# Reading the interface of a minibinder, substitution by substitution

The target is an IDEAL domain-containing protein from Paenibacillus, possibly just one domain of it.

Target sequence: MSLREMQVVPGEWLERRIEEVRELEASETERYGIVKDEETGEHYLHYRYIHRDVAAGGAESAYHQLMPLETDEVLDLMFNGAPYRYPEAWRRAYLRNGPNDRYVWFDPAPALEVDEGEREAERIRKTLLEFKRQGSYDPKDVERLLRELDSNDED

Starting binder sequence: MEKRSRLRRILERAARQADSGEELLFNLRDYARAAGSSFPSLHALLEIIDDPEAFHRGLVAVVRASQ

Modelled complex:
Amino acid sequence: MSLREMQVVPGEWLERRIEEVRELEASETERYGIVKDEETGEHYLHYRYIHRDVAAGGAESAYHQLMPLETDEVLDLMFNGAPYRYPEAWRRAYLRNGPNDRYVWFDPAPALEVDEGEREAERIRKTLLEFKRQGSYDPKDVERLLRELDSNDED
Amino acid sequence: MEKRSRLRRILERAARQADSGEELLFNLRDYARAAGSSFPSLHALLEIIDDPEAFHRGLVAVVRASQ
Repeated sequence: MSLREMQVVPGEWLERRIEEVRELEASETERYGIVKDEETGEHYLHYRYIHRDVAAGGAESAYHQLMPLETDEVLDLMFNGAPYRYPEAWRRAYLRNGPNDRYVWFDPAPALEVDEGEREAERIRKTLLEFKRQGSYDPKDVERLLRELDSNDED
Repeated sequence: MEKRSRLRRILERAARQADSGEELLFNLRDYARAAGSSFPSLHALLEIIDDPEAFHRGLVAVVRASQ
């Protein structure tokens, strides 16, 4: 069964299937490689990074991302210097672990859309600061926030 | 046609994909990393949220009631 057909993949189950084929780059905080699912022969671009949670006193967690690769992409990465760095090369859905050591698919495409955010940045900042000042996450206050994000003031 | 903000659309998507406030913030941080400097409002939102579980509950309630 392909990982691409699974909504959620347990971390230890994934670790048993995945074997590294090639290291592309490694540092103390980041690692890139090509990995293979030994059950299906499918390849993935693998990215590991360290996240420090400032709110939790600088606690560190390791996160992993696996983006499916077609055969020609594997060859380009191994032999033709194709780009692989996050986030620039990671523009389609990839599998990554969440806070519960379970891997789920994430699609970055919605965040890559062009937007008018710069024209609205000050209005949205004011809206967010007022929401913070109120100090309430009740549904009525969240609904007000969402409606204000859609305000016609932008025109 | 009313124009929905990029931030609202991202919040709704992230909430549908999250079972907890921790997952919600994880999803939003991934969107912020993917977008980089082109999404300043998302980065600003992430700076102000101090109770992810409460935010998740409020957001999910609104999303379910509206759609």

Every structure described here, and every gain or loss in binding, is a computed estimate rather than a measurement.

## The fourth helix and its surroundings

Trial 1 applies E2P/F26Q/A34I/A61E to the starting binder, and predicted binding is improved. The starting sequence cannot be placed reliably on the target, whereas this variant can. Of the new residues, only E61, in the binder's fourth helix, makes a steady contact, against target P139. That hardly explains the gain, and no substitution can be credited individually. All four are kept, and this variant becomes the working design.

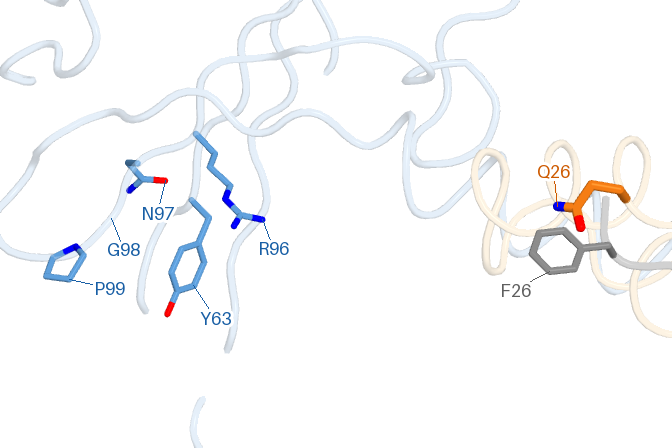
F26Q, with the old side chain in gray, the new one in orange, and target Y63, R96, N97, G98 and P99 in blue. Each close-up shows one of several predicted models, with close polar atoms joined by dashes; the description keeps to bonds found in a majority of the models.

Trial 2, L7I/G58Y/L59V/E61D, gives a much poorer predicted binder. In the working design, binder L7 meets target L149, binder L59 meets target V142 and L146, and binder G58 and E61 lie by target P139. The variant has no reliable placement. A tyrosine may be too bulky where glycine sat so near the target, although reshaping the leucines could also matter.

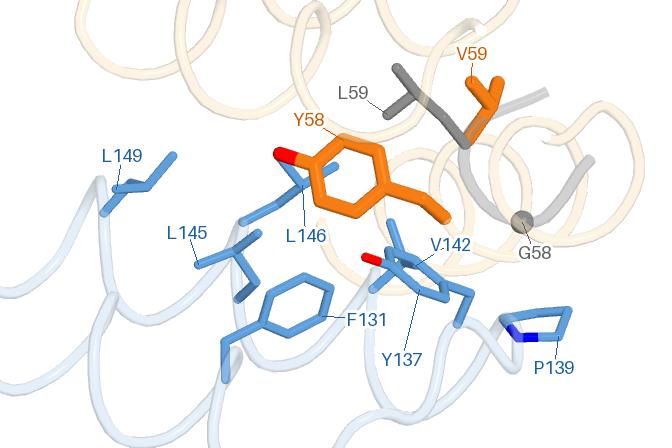
L59V and G58Y, laid onto the earlier pose, with target Y137, P139, V142 and L146.

In trial 3, R8I/S37M/A54I/V62K is predicted to weaken binding greatly, and the binder's position becomes uncertain. Binder R8 had formed a salt bridge with target D150, which isoleucine cannot do. Binder V62 had nestled among target P139, V142, E143 and L146, a mostly nonpolar patch where burying a lysine would probably be costly. Either substitution could contribute.

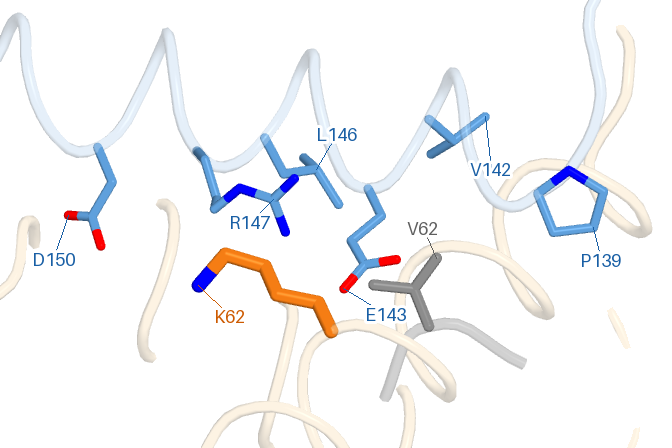
V62K with target P139, V142, E143 and L146.

Trial 4 introduces L7F/S38N/A54Y/F55I, and predicted binding is far weaker. Binder A54 had rested against target Y137, and binder F55 against target F131 and Y137. Enlarging one side chain while removing its neighbor's ring may disrupt this aromatic cluster, but no dependable complex emerges to confirm it.

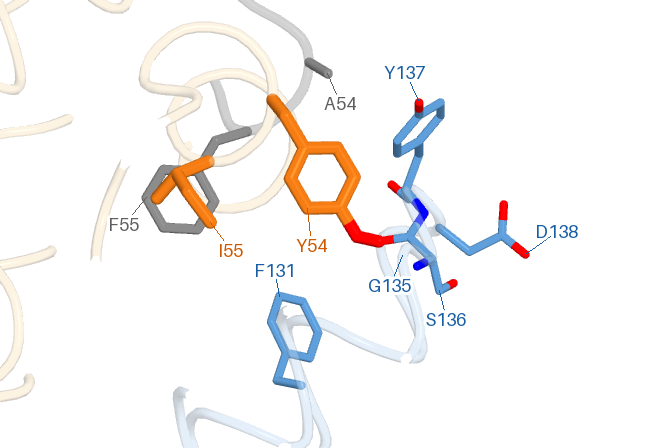
A54Y and F55I with target F131 and Y137.

Trial 5 tests S41I alone, and predicted binding is sharply reduced. Binder S41, in the third helix, had hydrogen-bonded to target E120 while fitting against A121 and I124. With isoleucine, the binder finds no convincing position. The site seems to suit a small polar residue: a hydrophobic neighbor does not guarantee room for a larger hydrophobic side chain.

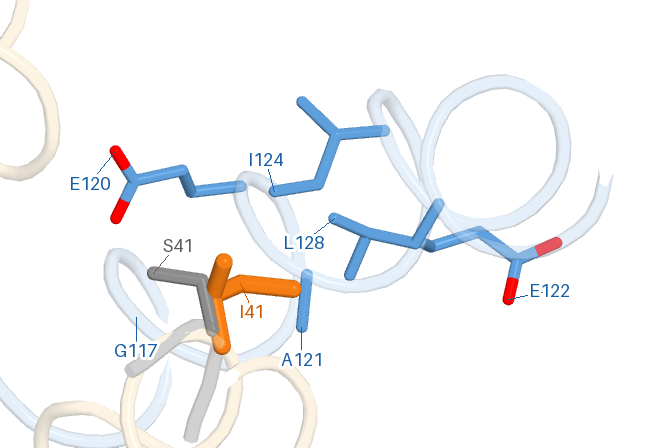
S41I, laid onto the earlier pose, with target E120, A121 and I124.

Trial 6, S5H/I49N/D51Y/F55T, is a far poorer predicted binder, again without a trustworthy placement. Binder S5 had hydrogen-bonded to target D150 through both backbone and side chain, and binder D51 and F55 had leaned on target Y137. The substitutions disturb separate parts of the interface, so the loss cannot be assigned to one.

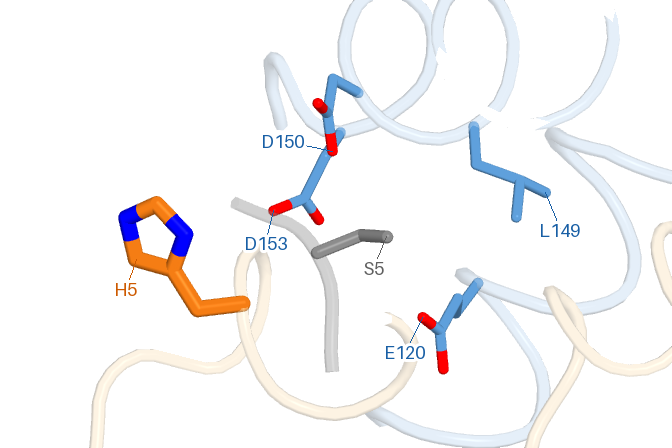
S5H, laid onto the earlier pose, with target L149, D150 and D153.

Trial 7 makes the single substitution G58S, and predicted binding is much stronger. Glycine only grazed target Y137, P139 and V142. Serine hydrogen-bonds to the backbone of Y137 and sits against the other two, apparently filling a small gap. The whole binder also shifts, bringing its first helix into new contacts: binder R6 bonds to the backbone of target E113, and binder I10 reaches target P110. G58S joins the working design.

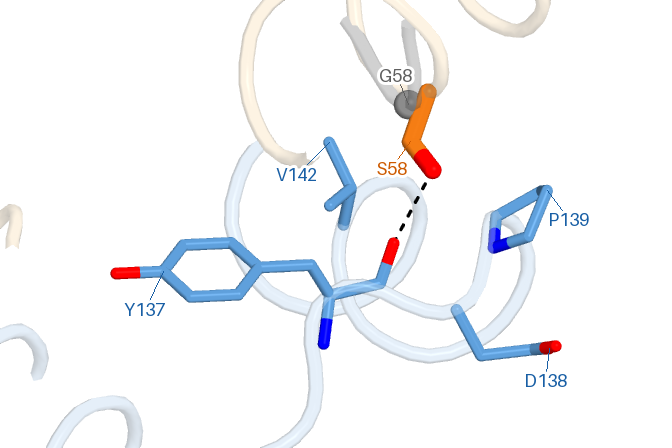
G58S, with the old binder laid onto the new pose, beside target Y137, P139 and V142.

## The second helix and the N-terminal loop

With S5D/R9S/Q26F/I34V in trial 8, predicted binding is greatly reduced. Binder R9 loses its salt bridge to target E113, and the shorter valine at position 34 meets target Y86 but no longer reaches F106. Binder F26 spreads across target Y63 and R96 through P99, but lacks glutamine's hydrogen bond to the backbone of target N97. New salt bridges elsewhere evidently do not compensate, so added contacts alone are a poor guide.

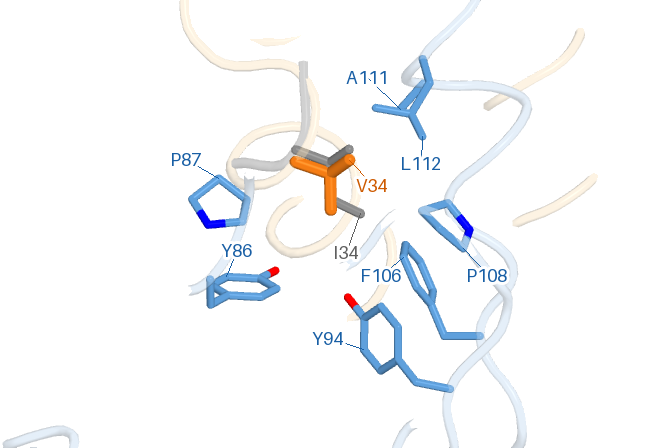
I34V with target Y86, F106, P108, A111 and L112.

Trial 9 combines M1P/Q26R/S58G/E61A and is predicted to weaken binding considerably. Binder R26 keeps the bond to the backbone of target N97, but brings a positive charge close to target R96. Binder G58 gives up serine's bond to target Y137, while binder A61 still touches target P139. Repulsion and the missing hydrogen bond are both plausible causes.

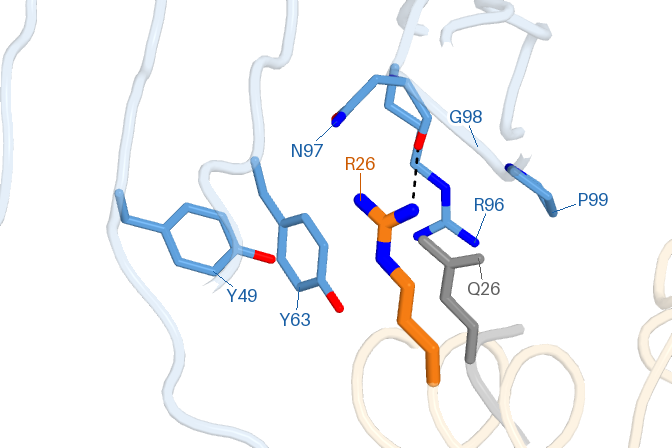
Q26R with target Y63, R96 and N97.

Trial 10 changes only K3R, and the result is a much poorer predicted binder. Binder K3 had made a backbone-to-backbone hydrogen bond with target S151, whereas the arginine holds no lasting contact. The binder shifts, and its R6 and I10 lose their contacts with target E113 and P110, respectively. Why so conservative a substitution should upset a backbone bond is not apparent.

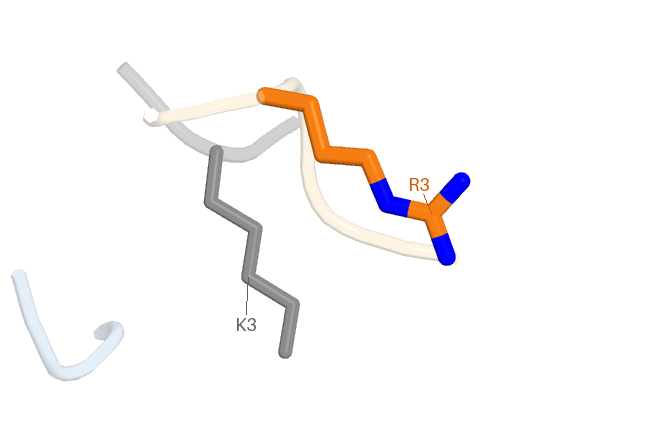
K3R, with the old binder laid onto the new pose and no target residue near enough to draw.

In trial 11, R33L leaves predicted binding far weaker. Binder R33, in the second helix, had lain against target Y86, and leucine finds no stable partner. Arginine's reach and flat charged tip may suit the aromatic ring better. The binder again shifts, losing the same first-helix contacts with target E113 and P110.

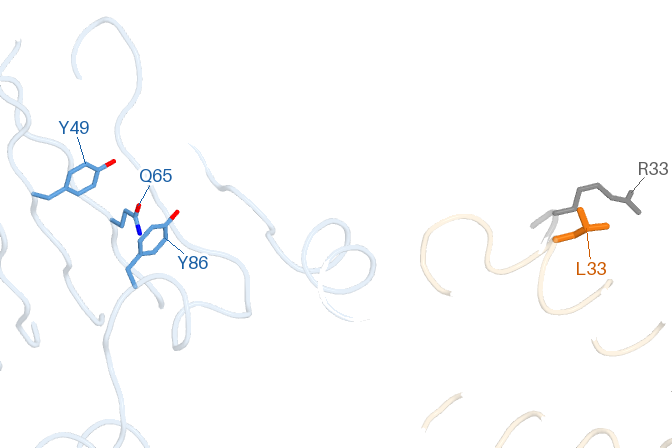
R33L with target Y49, Q65 and Y86.

Trial 12, N27Y, is predicted to weaken binding markedly. Binder N27 had hydrogen-bonded to target R96 and touched F106. Tyrosine touches both but makes no such bond. Although salt bridges appear elsewhere, binder F39 and P40 lose contact with target E116. A compact polar side chain seems to fit beside target R96 better than a large ring.

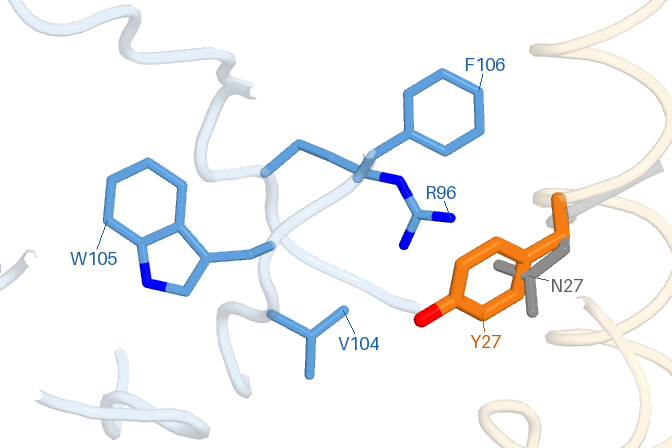
N27Y with target R96, V104, W105 and F106.

Trial 13 isolates Q26R, and predicted binding is greatly reduced. Glutamine had rested on target R96 and bonded to the backbone of N97, but here arginine makes no consistent contact. Together with trial 9, this suggests that a positive side chain is unwelcome beside target R96, whether it stays close or lets go.

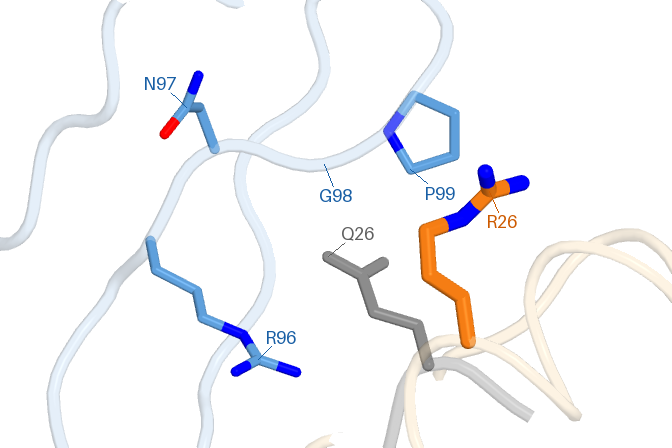
Q26R with target R96, N97, G98 and P99.

Trial 14, R4K/I34A/S58G/E61A, yields a far poorer predicted binder. Binder I34 had filled a hydrophobic patch formed by target F106, P108, A111 and L112, which alanine is probably too short to engage. The bond from binder S58 to target Y137 also goes, and the binder moves. Contacts at positions 4 and 61 change little.

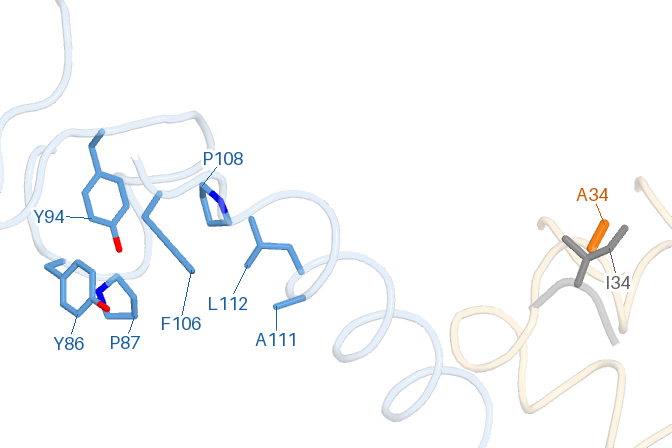
I34A with target F106, P108, A111 and L112.

## The first helix and the hydrophobic patches

Trial 15 brings in R9Q/I48V/I49S/L59R, and predicted binding is much weaker, with no reliable complex. Glutamine cannot reproduce the salt bridge from binder R9 to target E113. Valine shortens binder I48, which had met target L128 and K132, and arginine puts a charge where binder L59 had met target V142 and L146. Any of these could contribute.

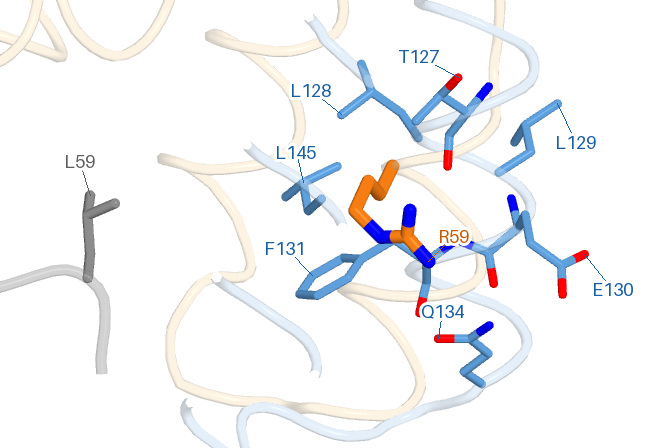
L59R, laid onto the earlier pose, with target L128, F131 and L145.

In trial 16, S5Y alone is predicted to weaken binding severely. Binder S5, just before the first helix, had bonded to the backbone of target L149 and, through its own backbone, to target D150. Tyrosine keeps neither bond. It also carries a hydroxyl, but presumably holds it too far out to replace serine's.

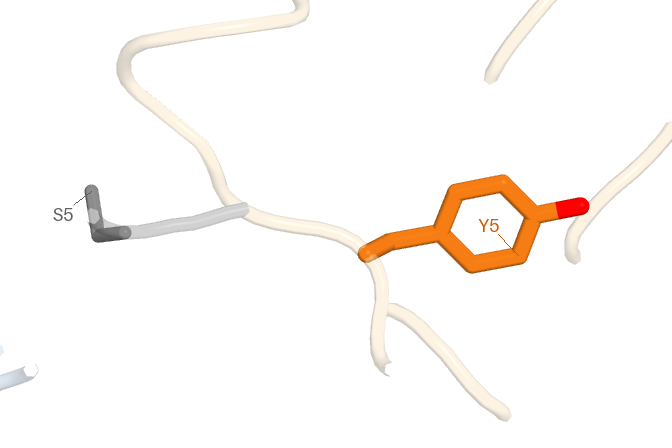
S5Y, with the old binder laid onto the new pose and no target residue near enough to draw.

Trial 17 combines K3R/R6K/A54E/S58G and is a better predicted binder. Binder K6 keeps arginine's bonds to the backbone of target A111 and E113 and adds V114, suggesting that its compact charged tip fits among the backbone carbonyls there. Binder R3 retains the backbone bond to target S151, binder E54 stays against target Y137, and binder G58 loses serine's hydrogen bond.

Context evidently matters: K3R alone was strongly unfavorable, and S58G undoes an earlier gain. R6K is a tempting explanation, but it is never tested alone. All four substitutions enter the working design.

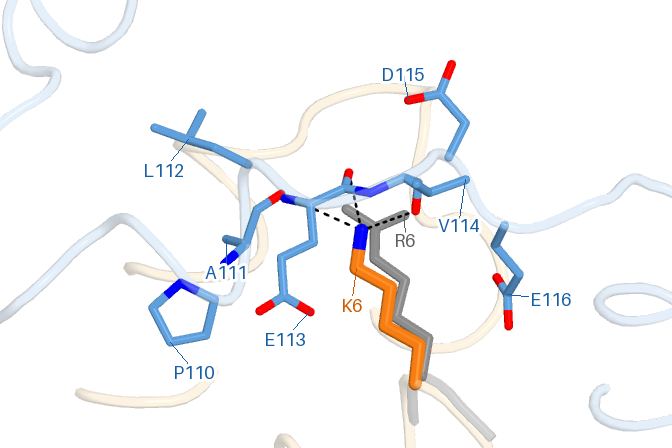
R6K with target A111, E113, V114 and D115.

With P2R/R3K/Q26F/I34A in trial 18, predicted binding is far weaker. Binder F26 again touches target Y63 and R96 without bonding to N97. Binder A34 only skims the patch that isoleucine filled, and binder K3 lacks the backbone bond to target S151. These losses echo earlier trials, but their shares cannot be separated.

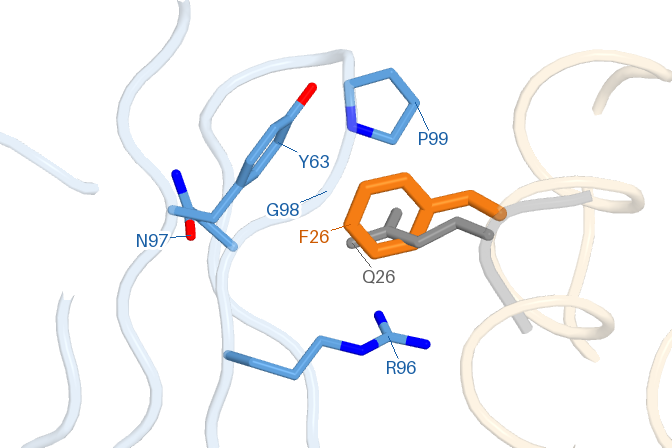
Q26F with target Y63, R96, N97, G98 and P99.

Trial 19 applies S5L/Y31M/I49L/F55L, and predicted binding is greatly reduced. Binder L5 loses serine's hydrogen bonds, and binder M31 keeps none of tyrosine's contacts with target F106, P110 and A111. Binder L55 retains target Y137 but loses F131. The binder shifts and gains nonpolar contacts, including its L49 against target L128, which apparently cannot replace the lost bonds and rings.

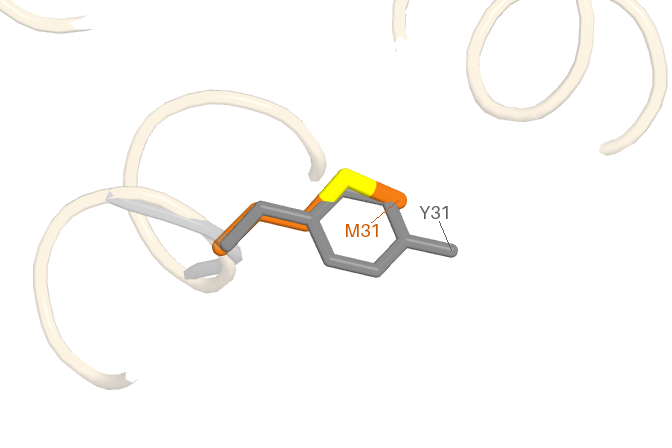
Y31M, with the old binder laid onto the new pose and no target residue near enough to draw.

## The whole interface

The best design overall comes from trial 17. It is a far better predicted binder than the start, has a confidently modelled interface, and carries E2P/K3R/R6K/F26Q/A34I/A54E/A61E.

Final binder sequence: MPRRSKLRRILERAARQADSGEELLQNLRDYARIAGSSFPSLHALLEIIDDPEEFHRGLVEVVRASQ

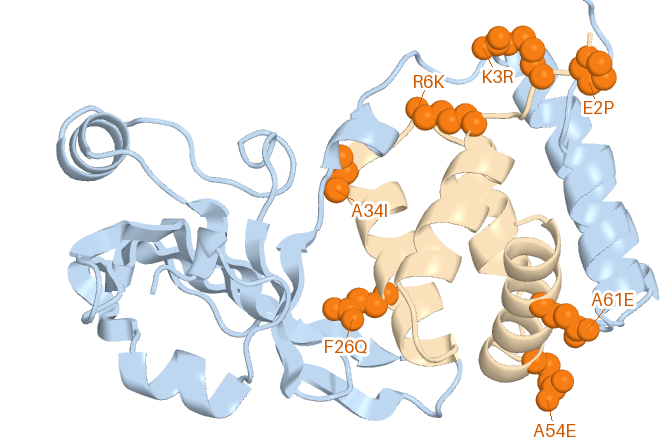
The final complex, with the target in pale blue, the binder in pale orange, and side chains that differ from the start as orange spheres.

Near the binder's N-terminus, the predictions favor a small hydrogen-bonding serine at position 5, beside target L149 and D150, followed by positive side chains. Binder K6 engages the target backbone around E113, while binder R8 and R9 pair with target D150 and E113.

Along the second helix, they favor neutral amides at binder Q26 and N27, next to the salt bridge from binder D30 to target R96. Arginine is preferred to leucine at position 33, by target Y86. Binder Y31 and I34 cover the nonpolar surface around target F106 and A111.

Farther along, they favor small, polar S41, hydrophobic I48 and aromatic F55 by target F131, and nonpolar L59 and V62 against target V142 and L146. Position 58 accommodates glycine or serine, depending on context. The hydrophobic preferences are less certain, since they rest on combined substitutions.

The predictions argue most directly against bulky replacements at binder positions 5, 27 and 41, and against a positive charge facing target R96. More tentatively, they disfavor trimming binder I34 or F55 and putting charges at positions 59 and 62.